Scientist: The target is a DUF6265 domain-containing protein from Christiangramia.

Target sequence: MKLSIILIITLLFSFNNKYQEPHLNQLQQTENFDWLIGEWLRTNGKKESITTEIWEKASGNLYLGTGLTKKNNEIVFKENLRLLKKGSNWIYEVTGVNADATNFVIQSFSENSFIATNPDNPFPKKIEYVYKDEKLVAVISDEDKKIVFEFKRD

Starting minibinder: EELTPSQVRNAIYNAKFLLLNMPDDDEPAIKAVLAEMRGLDPASEEFDRVVERHSDLISRTLITAALAVLRRPEHRAAFLDVMD

A model of the two together, with the target as the first chain:
Amino acid sequence: MKLSIILIITLLFSFNNKYQEPHLNQLQQTENFDWLIGEWLRTNGKKESITTEIWEKASGNLYLGTGLTKKNNEIVFKENLRLLKKGSNWIYEVTGVNADATNFVIQSFSENSFIATNPDNPFPKKIEYVYKDEKLVAVISDEDKKIVFEFKRD
Amino acid sequence: EELTPSQVRNAIYNAKFLLLNMPDDDEPAIKAVLAEMRGLDPASEEFDRVVERHSDLISRTLITAALAVLRRPEHRAAFLDVMD
Repeated sequence: MKLSIILIITLLFSFNNKYQEPHLNQLQQTENFDWLIGEWLRTNGKKESITTEIWEKASGNLYLGTGLTKKNNEIVFKENLRLLKKGSNWIYEVTGVNADATNFVIQSFSENSFIATNPDNPFPKKIEYVYKDEKLVAVISDEDKKIVFEFKRD
Repeated sequence: EELTPSQVRNAIYNAKFLLLNMPDDDEPAIKAVLAEMRGLDPASEEFDRVVERHSDLISRTLITAALAVLRRPEHRAAFLDVMD
């Protein structure tokens, strides 16, 4: 078996559900990014800081997130995050408190991951989220450098 | 050469984000470069030489953003405050 067993089972399940019961498609439709919903505590952050990410679903086309970093119990960094569907594409939008929004186009996604890019942004140019085994990993990168955020549910 | 207010805010935001989240291995080297530049006139050739000397330590994009902020006295304090 060259494909993963999980991938093969998912494909067969999708075929059967589409083929046999169109109504089940509604019942089994994940909102693509529902694995992201919740409160996340960074486990690999700097020792003097606490970083959290909180995500909620606003609609089938919109997820809202907040990233916070605290040092000495004071917020030292905050950003507002959105996953929004625009036309046929999903956009990962980042807005800092005193900064303009920066948009990353989601190039690919699965039931537990996505990759978003903006080649014109100085850093990062690429954002990747992967959810697995109750852990969330976000990797941001450009051609030279990457930063890894490891989260657990809070 | 003139940055808009939006470009300045974005540069400060990006620099602060980087310093808060970069790997511990890279943080002291970046802080040392920024400390070296702190006493220099941003319009000077010496400032430009320091940037070129360290360009391979930090991506050119990140150095360019930091330099844009540090060239203006009114923005330098806000940026350097991120360094603790």

All structures and binding effects here are computed predictions, not measurements.

How would the binder swaps Tyr13→Arg, Asn21→Tyr, Met22→Gln and Leu62→Glu change engagement? In helix 1, Tyr13 hydrogen-bonds to target Glu79 and Asn21 to target Arg42. The loop backbone at Met22 bonds to target Lys46, while Leu62 in helix 3 has no steady contact.

Colleague: They strengthen predicted engagement, making this mutant the template for further swaps. The pose shifts: Arg13 bonds to target Val97's backbone, Tyr21 bonds to target Thr69, Gln22 adds contact with target Ile147, and Glu62 forms a salt bridge with target Lys145. These gains may together outweigh the lost bonds.

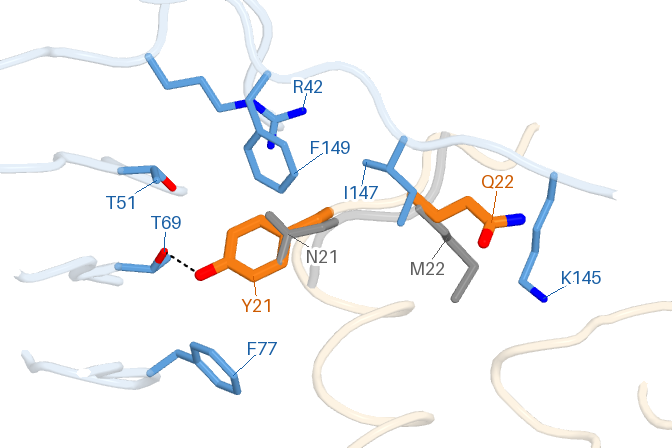
Asn21→Tyr and Met22→Gln, with old side chains gray, new ones orange, and target residues, including Thr69 and Ile147, blue. Throughout, dashed lines are the polar contacts of just the one model drawn; the discussion ignores those that don't recur across predictions.

Scientist: Does Arg13→His, Phe17→Met and Tyr21→Asn together retain, exceed or fall short of that binding? Besides replacing two new residues, this removes Phe17, which rests on target Phe77 and Ile140.

Colleague: The mutant exceeds it in the prediction and becomes the template. His13 nestles against target Phe77, Gly96 and Ala99 and bonds to Glu79. Met17 adds target Phe123, and Asn21 regains target Arg42. The restored hydrogen bonds plausibly contribute.

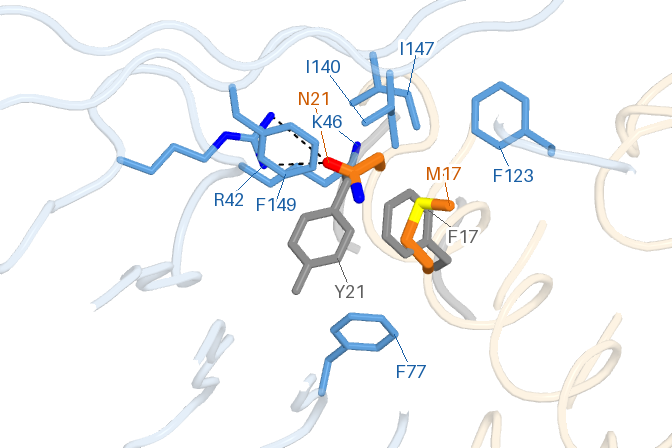
Tyr21→Asn and Phe17→Met near target Arg42, Phe77 and Phe123.

Scientist: What do Asn10→Glu, His13→Met, Asp24→Thr and Glu27→Asp do to affinity? Asn10 bonds to target Asp100's backbone and His13 to target Glu79. Asp24 in the loop and Glu27 in helix 2 pair with target Lys46.

Colleague: They sharply lower predicted affinity, and no reliable pose emerges. Disturbing so many polar contacts at once may be too costly.

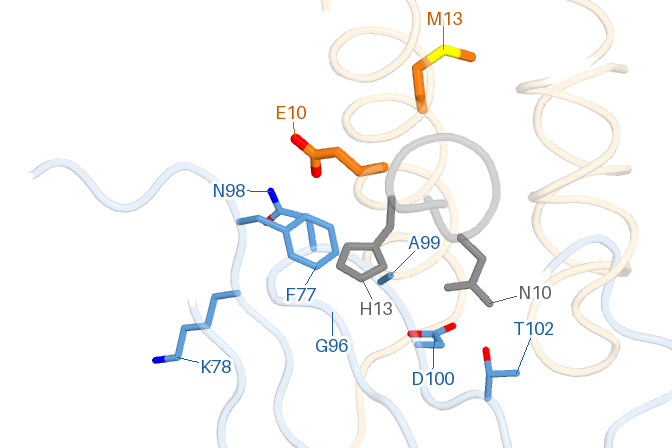
His13→Met and Asn10→Glu, overlaid on the earlier pose, near target Phe77 and Asp100.

Scientist: Does His13→Leu with Thr61→His hurt or help? His13 holds target Glu79, whereas Thr61 in helix 3 has no steady partner.

Colleague: It hurts predicted binding. Leu13 still touches target Phe77 and Gly96, and His61 finds no partner. The likely cost is that leucine's side chain cannot hydrogen-bond.

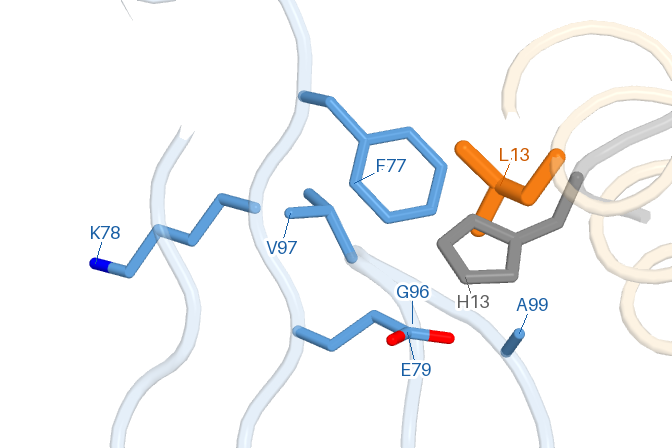
His13→Leu near target Phe77, Glu79 and Gly96.

Scientist: Do Arg9→Glu, Met17→Ile, Leu18→Lys and Gln22→Phe compromise binding? Arg9 pairs with target Asp100, Met17 and Leu18 touch target Phe123, and Gln22's backbone bonds to target Lys46.

Colleague: Yes, severely, in the model, which cannot place this mutant confidently. An acid facing an aspartate and a charge beside a hydrophobic patch are both plausible causes.

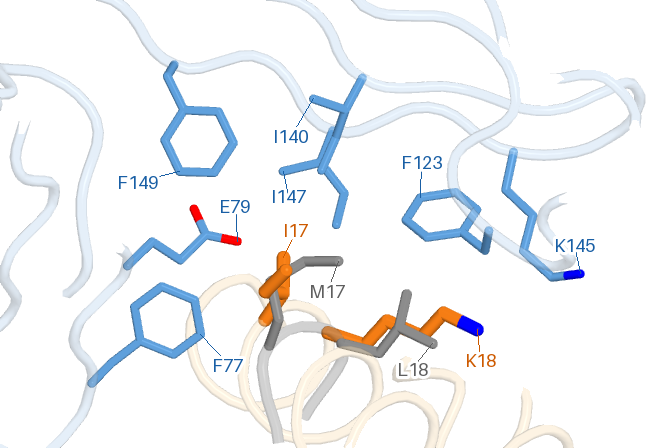
Met17→Ile and Leu18→Lys near target Phe77, Phe123 and Ile140.

Scientist: How would Gln22→Arg, Asp24→His and Glu27→Asp change engagement? All three old residues hold target Lys46.

Colleague: They greatly weaken predicted engagement, leaving no dependable pose. Removing an acid and adding arginine probably make this stretch less attractive to lysine.

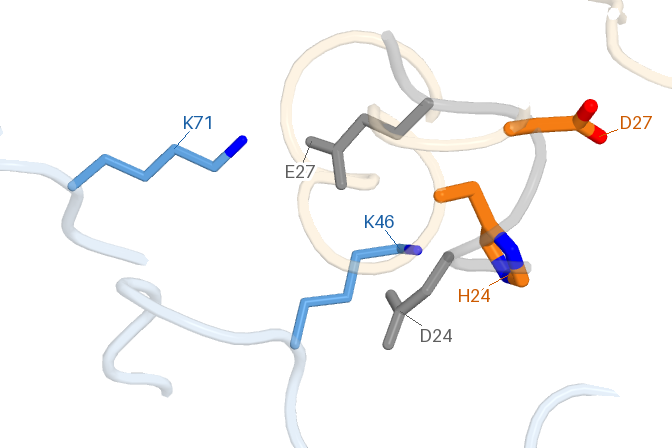
Glu27→Asp and Asp24→His, overlaid on the earlier pose, near target Lys46 and Lys71.

Scientist: How does Arg53→Glu with Ile63→Ser compare with the template? Neither Arg53 in helix 3 nor Ile63 in the following loop steadily touches the target.

Colleague: It far exceeds the template's predicted binding and takes its place. Glu53 makes no steady contact, Ser63 grazes target Lys145, and binder Ala65 now meets target Pro122. Those contacts don't explain so large a gain.

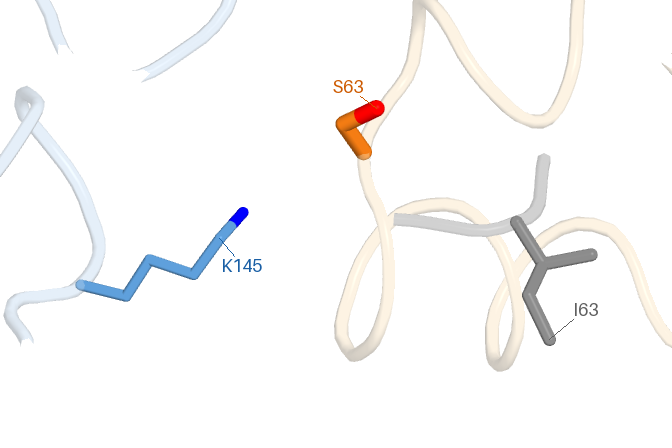
Ile63→Ser near target Lys145, with the old binder overlaid on the new pose.

Scientist: What do Asn21→Ser and Glu62→Asp do to affinity? Asn21 bonds to target Arg42, and Glu62 now only brushes target Lys145.

Colleague: Predicted affinity drops steeply. Ser21 still lies against target Ile147 and Phe149 but loses the bond, perhaps because it is too short. Asp62 remains marginal.

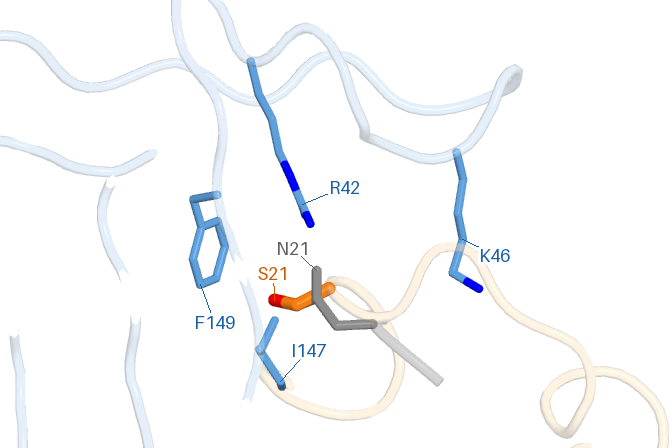
Asn21→Ser near target Arg42, Ile147 and Phe149.

Scientist: Do Arg9→Met and Leu20→Glu hurt or help? Arg9 pairs with target Asp100, and Leu20 covers target Val76 and Phe77.

Colleague: They hurt modelled binding badly. The pose moves, Met9 lands among target residues including Val94 and Phe104, and Glu20 has no steady contact. The new packing apparently cannot replace the salt bridge and leucine's hydrophobic cover.

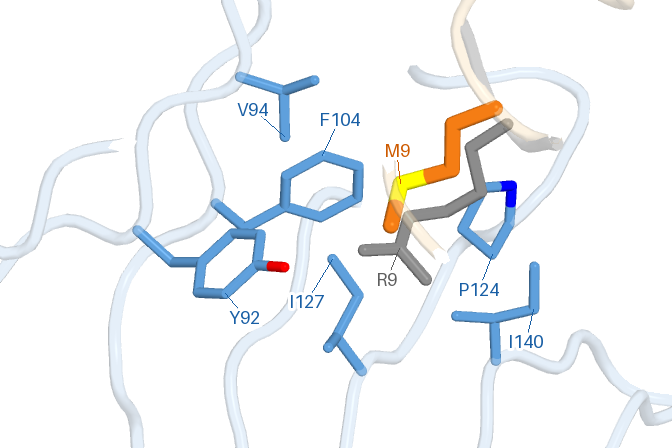
Arg9→Met near target Val94 and Phe104, with the old binder overlaid on the new pose.

Scientist: Do Asp24→Thr, Glu27→Tyr and Glu62→Asp compromise binding? The first two acids pair with target Lys46, and Glu62 skims target Lys145.

Colleague: Yes, predicted binding suffers. Thr24 grazes target Lys46 and Tyr27 leans on it, but both salt bridges vanish. That probably outweighs Asp62's new backbone bond to target Lys145.

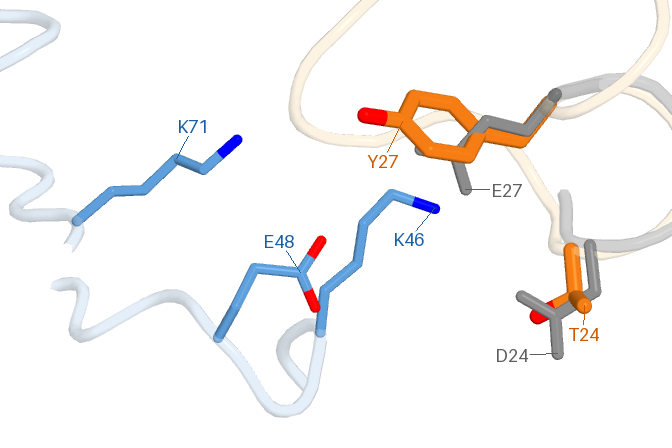
Glu27→Tyr and Asp24→Thr near target Lys46.

Scientist: How would Asn14→Met and Ser63→Tyr change engagement? Asn14 bonds to target Phe123's backbone, and Ser63 hardly reaches target Lys145.

Colleague: They weaken computed engagement. Both new side chains touch target Phe123, but the hydrogen bond goes, and binder Met17 loses target Phe123 and Ile140. The added bulk may disturb existing packing.

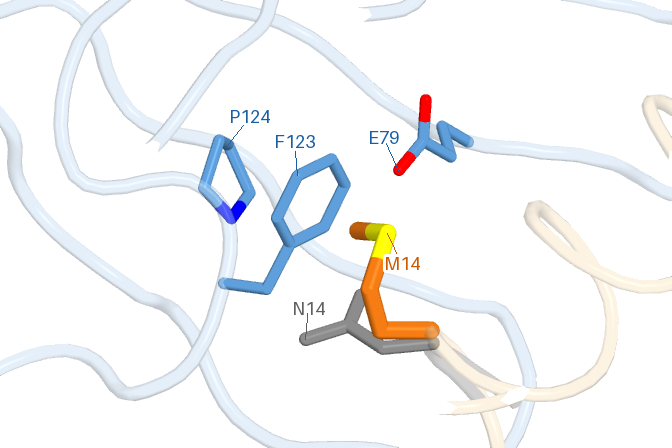
Asn14→Met near target Phe123 and Pro124.

Scientist: Does Ser6→Lys with Leu18→Asp retain, exceed or fall short of the template's binding? Ser6 bonds to target Asp100, and Leu18 rests on target Phe123.

Colleague: It is predicted to fall short. Lys6 touches target Asp100 without bonding, and Asp18 pairs with target Lys145. That salt bridge seems not to repay the lost hydrogen bond and packing.

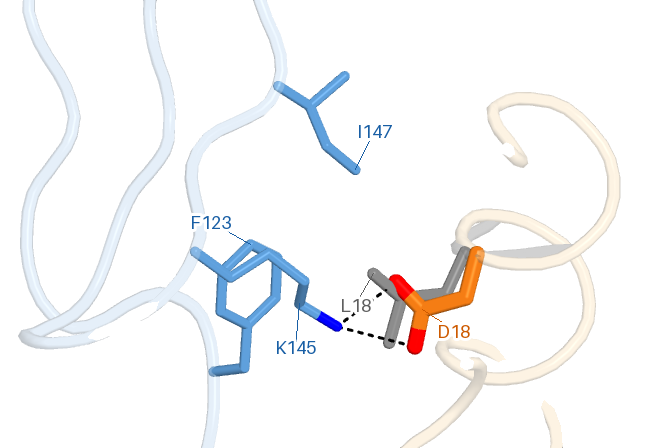
Leu18→Asp near target Phe123 and Lys145.

Scientist: What do Asn21→Trp, Arg60→Val and Glu62→Asp do to affinity? Asn21 bonds to target Arg42, while the two helix 3 residues brush target Lys145.

Colleague: They greatly lower expected affinity. Val60 and Asp62 stay marginal, and Trp21 reaches target Thr69 and Phe77. But the pose shifts, and binder Ser6, Arg9 and Asn10 lose their bonds to target Asp100. The large ring may displace helix 1; a shift also accompanied Tyr21, though that mutant improved overall.

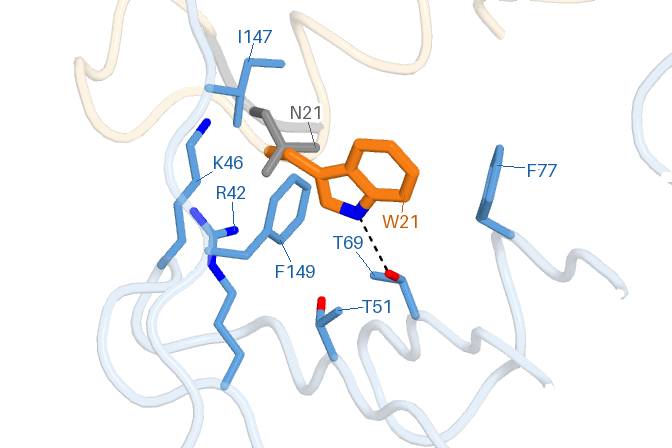
Asn21→Trp near target Arg42, Thr69 and Phe77.

Scientist: Do Ser6→Asn and His13→Lys hurt or help? The old residues bond to target Asp100 and Glu79, respectively.

Colleague: They hurt predicted binding. Asn6 bonds to target Asp100's backbone as binder Asn10 lets go. Lys13 forms a salt bridge with target Glu79 but loses Gly96 and Ala99, suggesting that charge doesn't replace the ring's fit.

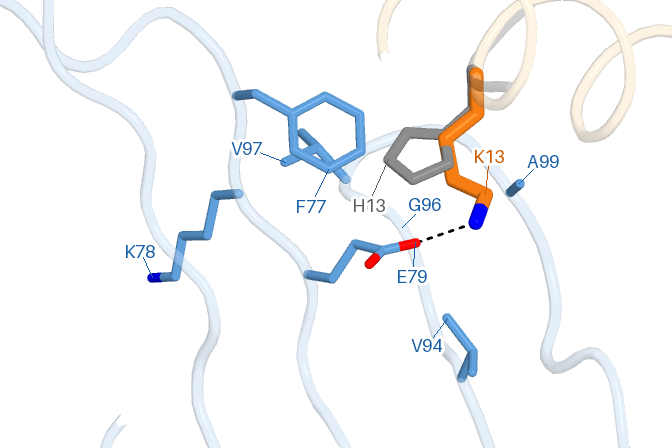
His13→Lys near target Phe77 and Glu79.

Scientist: Do His13→Tyr, Met17→Phe and Ala29→Glu compromise binding? His13 and Met17 share target Phe77, while Ala29 in helix 2 has no steady contact.

Colleague: Yes, according to the prediction. Tyr13 matches histidine's contacts, Phe17 trades target Phe123 for Phe149, and Glu29 finds no partner. Flexible methionine may fit better, but the contacts don't settle the cause.

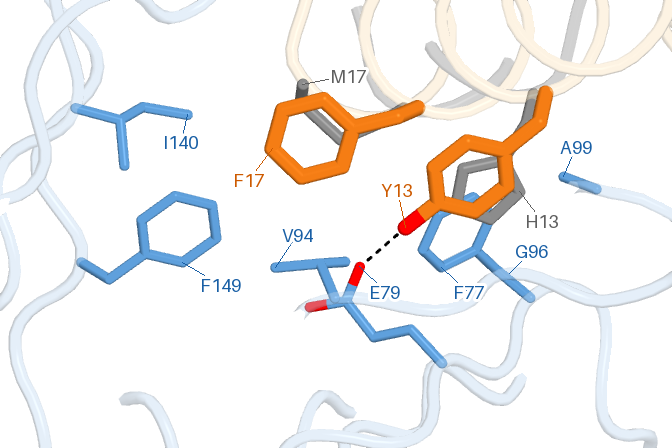
His13→Tyr and Met17→Phe near target Phe77, Glu79 and Phe149.

Scientist: How would Asn10→Arg and Leu20→Tyr change engagement? Asn10 bonds to target Asp100's backbone, and Leu20 sits on target Val76 and Phe77.

Colleague: Modelled engagement becomes much weaker. Arg10 touches target Asp100 without the bond, and Tyr20 keeps only target Val76. Either loss could be responsible.

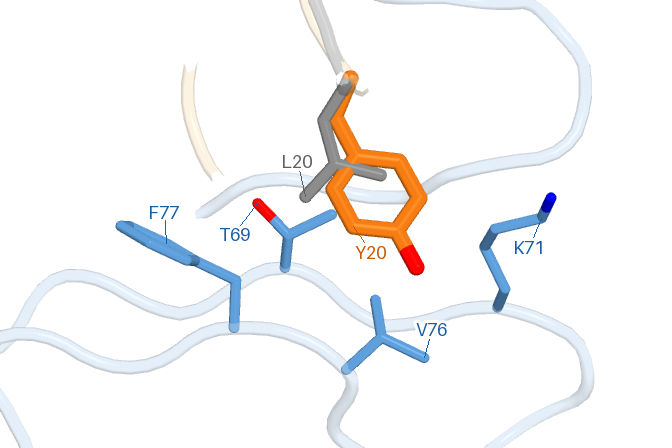
Leu20→Tyr near target Val76 and Phe77.

Scientist: How does the mutant with Lys16→Val, Met17→Trp, Leu20→Ala and Pro23→Tyr compare with the template? The first three old residues contact target Phe77, and Pro23 in the loop grazes target Lys46.

Colleague: Its predicted binding falls far short, with no trustworthy pose. Shrinking two side chains while enlarging their neighbour probably spoils the fit around target Phe77.

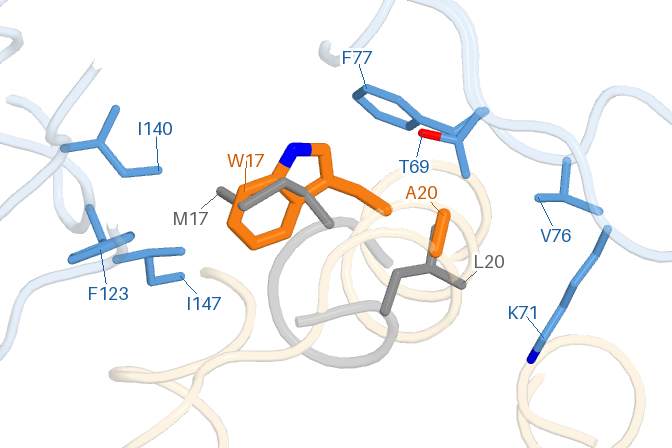
Met17→Trp and Leu20→Ala near target Val76, Phe77 and Phe123.

Scientist: What do Lys16→Leu, Met17→Lys, Leu20→Gln and Asp24→Tyr do to affinity? They replace that same trio and an acid paired with target Lys46.

Colleague: Computed affinity falls sharply, and the binder's placement is uncertain. Polar side chains at binder positions 17 and 20 likely suit the hydrophobic patch poorly, and tyrosine cannot keep the salt bridge.

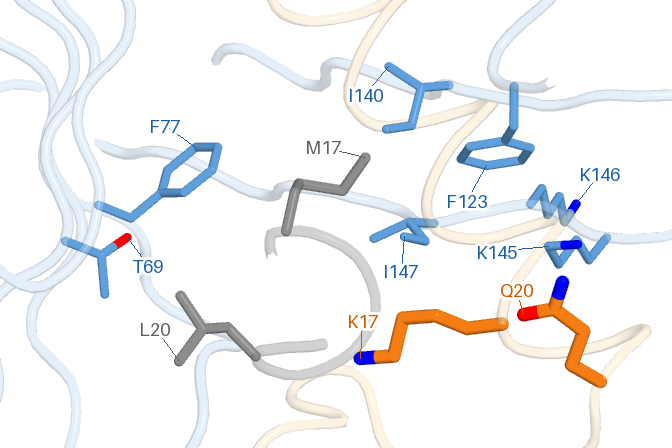
Met17→Lys and Leu20→Gln, overlaid on the earlier pose, near target Phe77 and Ile140.

Scientist: Do Arg9→Glu, His13→Thr and Glu62→Asp compromise binding? The old residues respectively pair with target Asp100, bond to target Glu79 and brush target Lys145.

Colleague: Yes, predicted binding is heavily compromised. Glu9 keeps only target Ala99 and Thr13 only target Phe77, although Asp62 gains a backbone bond to target Lys145. Losing the links to both target acids probably dominates.

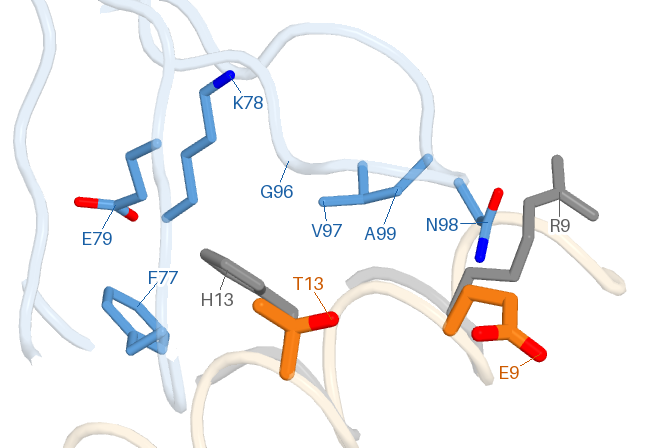
His13→Thr and Arg9→Glu near target Phe77, Glu79 and Ala99.

Scientist: Which design comes out best overall?

Colleague: The template carrying Tyr13→His, Phe17→Met, Met22→Gln, Arg53→Glu, Leu62→Glu and Ile63→Ser. Its predicted binding is far better than the starting design's, and its interface is modelled with confidence.

Final sequence: EELTPSQVRNAIHNAKMLLLNQPDDDEPAIKAVLAEMRGLDPASEEFDRVVEEHSDLISRTESTAALAVLRRPEHRAAFLDVMD

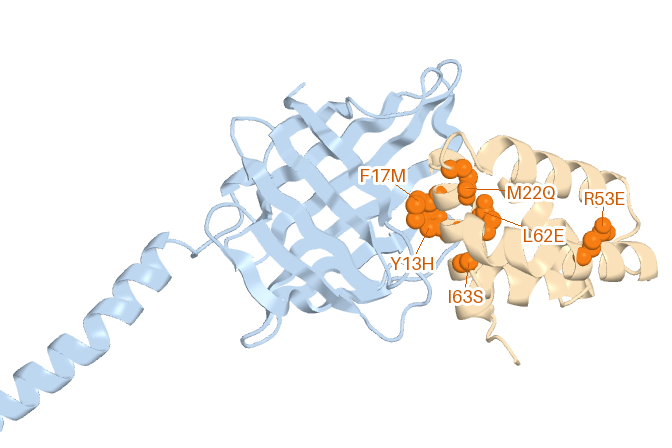
The final complex, with the target pale blue, the binder pale orange and side chains differing from the start as orange spheres.

Scientist: What does this target want from a binder?

Colleague: The predictions favor an interface carried by helix 1, though the swaps came in groups, so individual preferences are inferred. At its center, they favor a compact hydrogen-bonding ring, His13, facing target Glu79, and nonpolar Met17, Leu18 and Leu20 covering target Val76, Phe77, Phe123 and Ile140.

Polar contacts surround that core. Binder Ser6, Asn10 and positively charged Arg9 hold target Asp100, while the small amides Asn14 and Asn21 bond to target Phe123's backbone and Arg42. Beyond the helix, the acids Asp24 and Glu27 suit target Lys46. Binder Glu53 and Ser63 are favored as a pair despite scant contact.

The predictions argue against charges on the hydrophobic patch, removing the partners of target Asp100 or Lys46, and bulk that gains packing at the expense of established hydrogen bonds.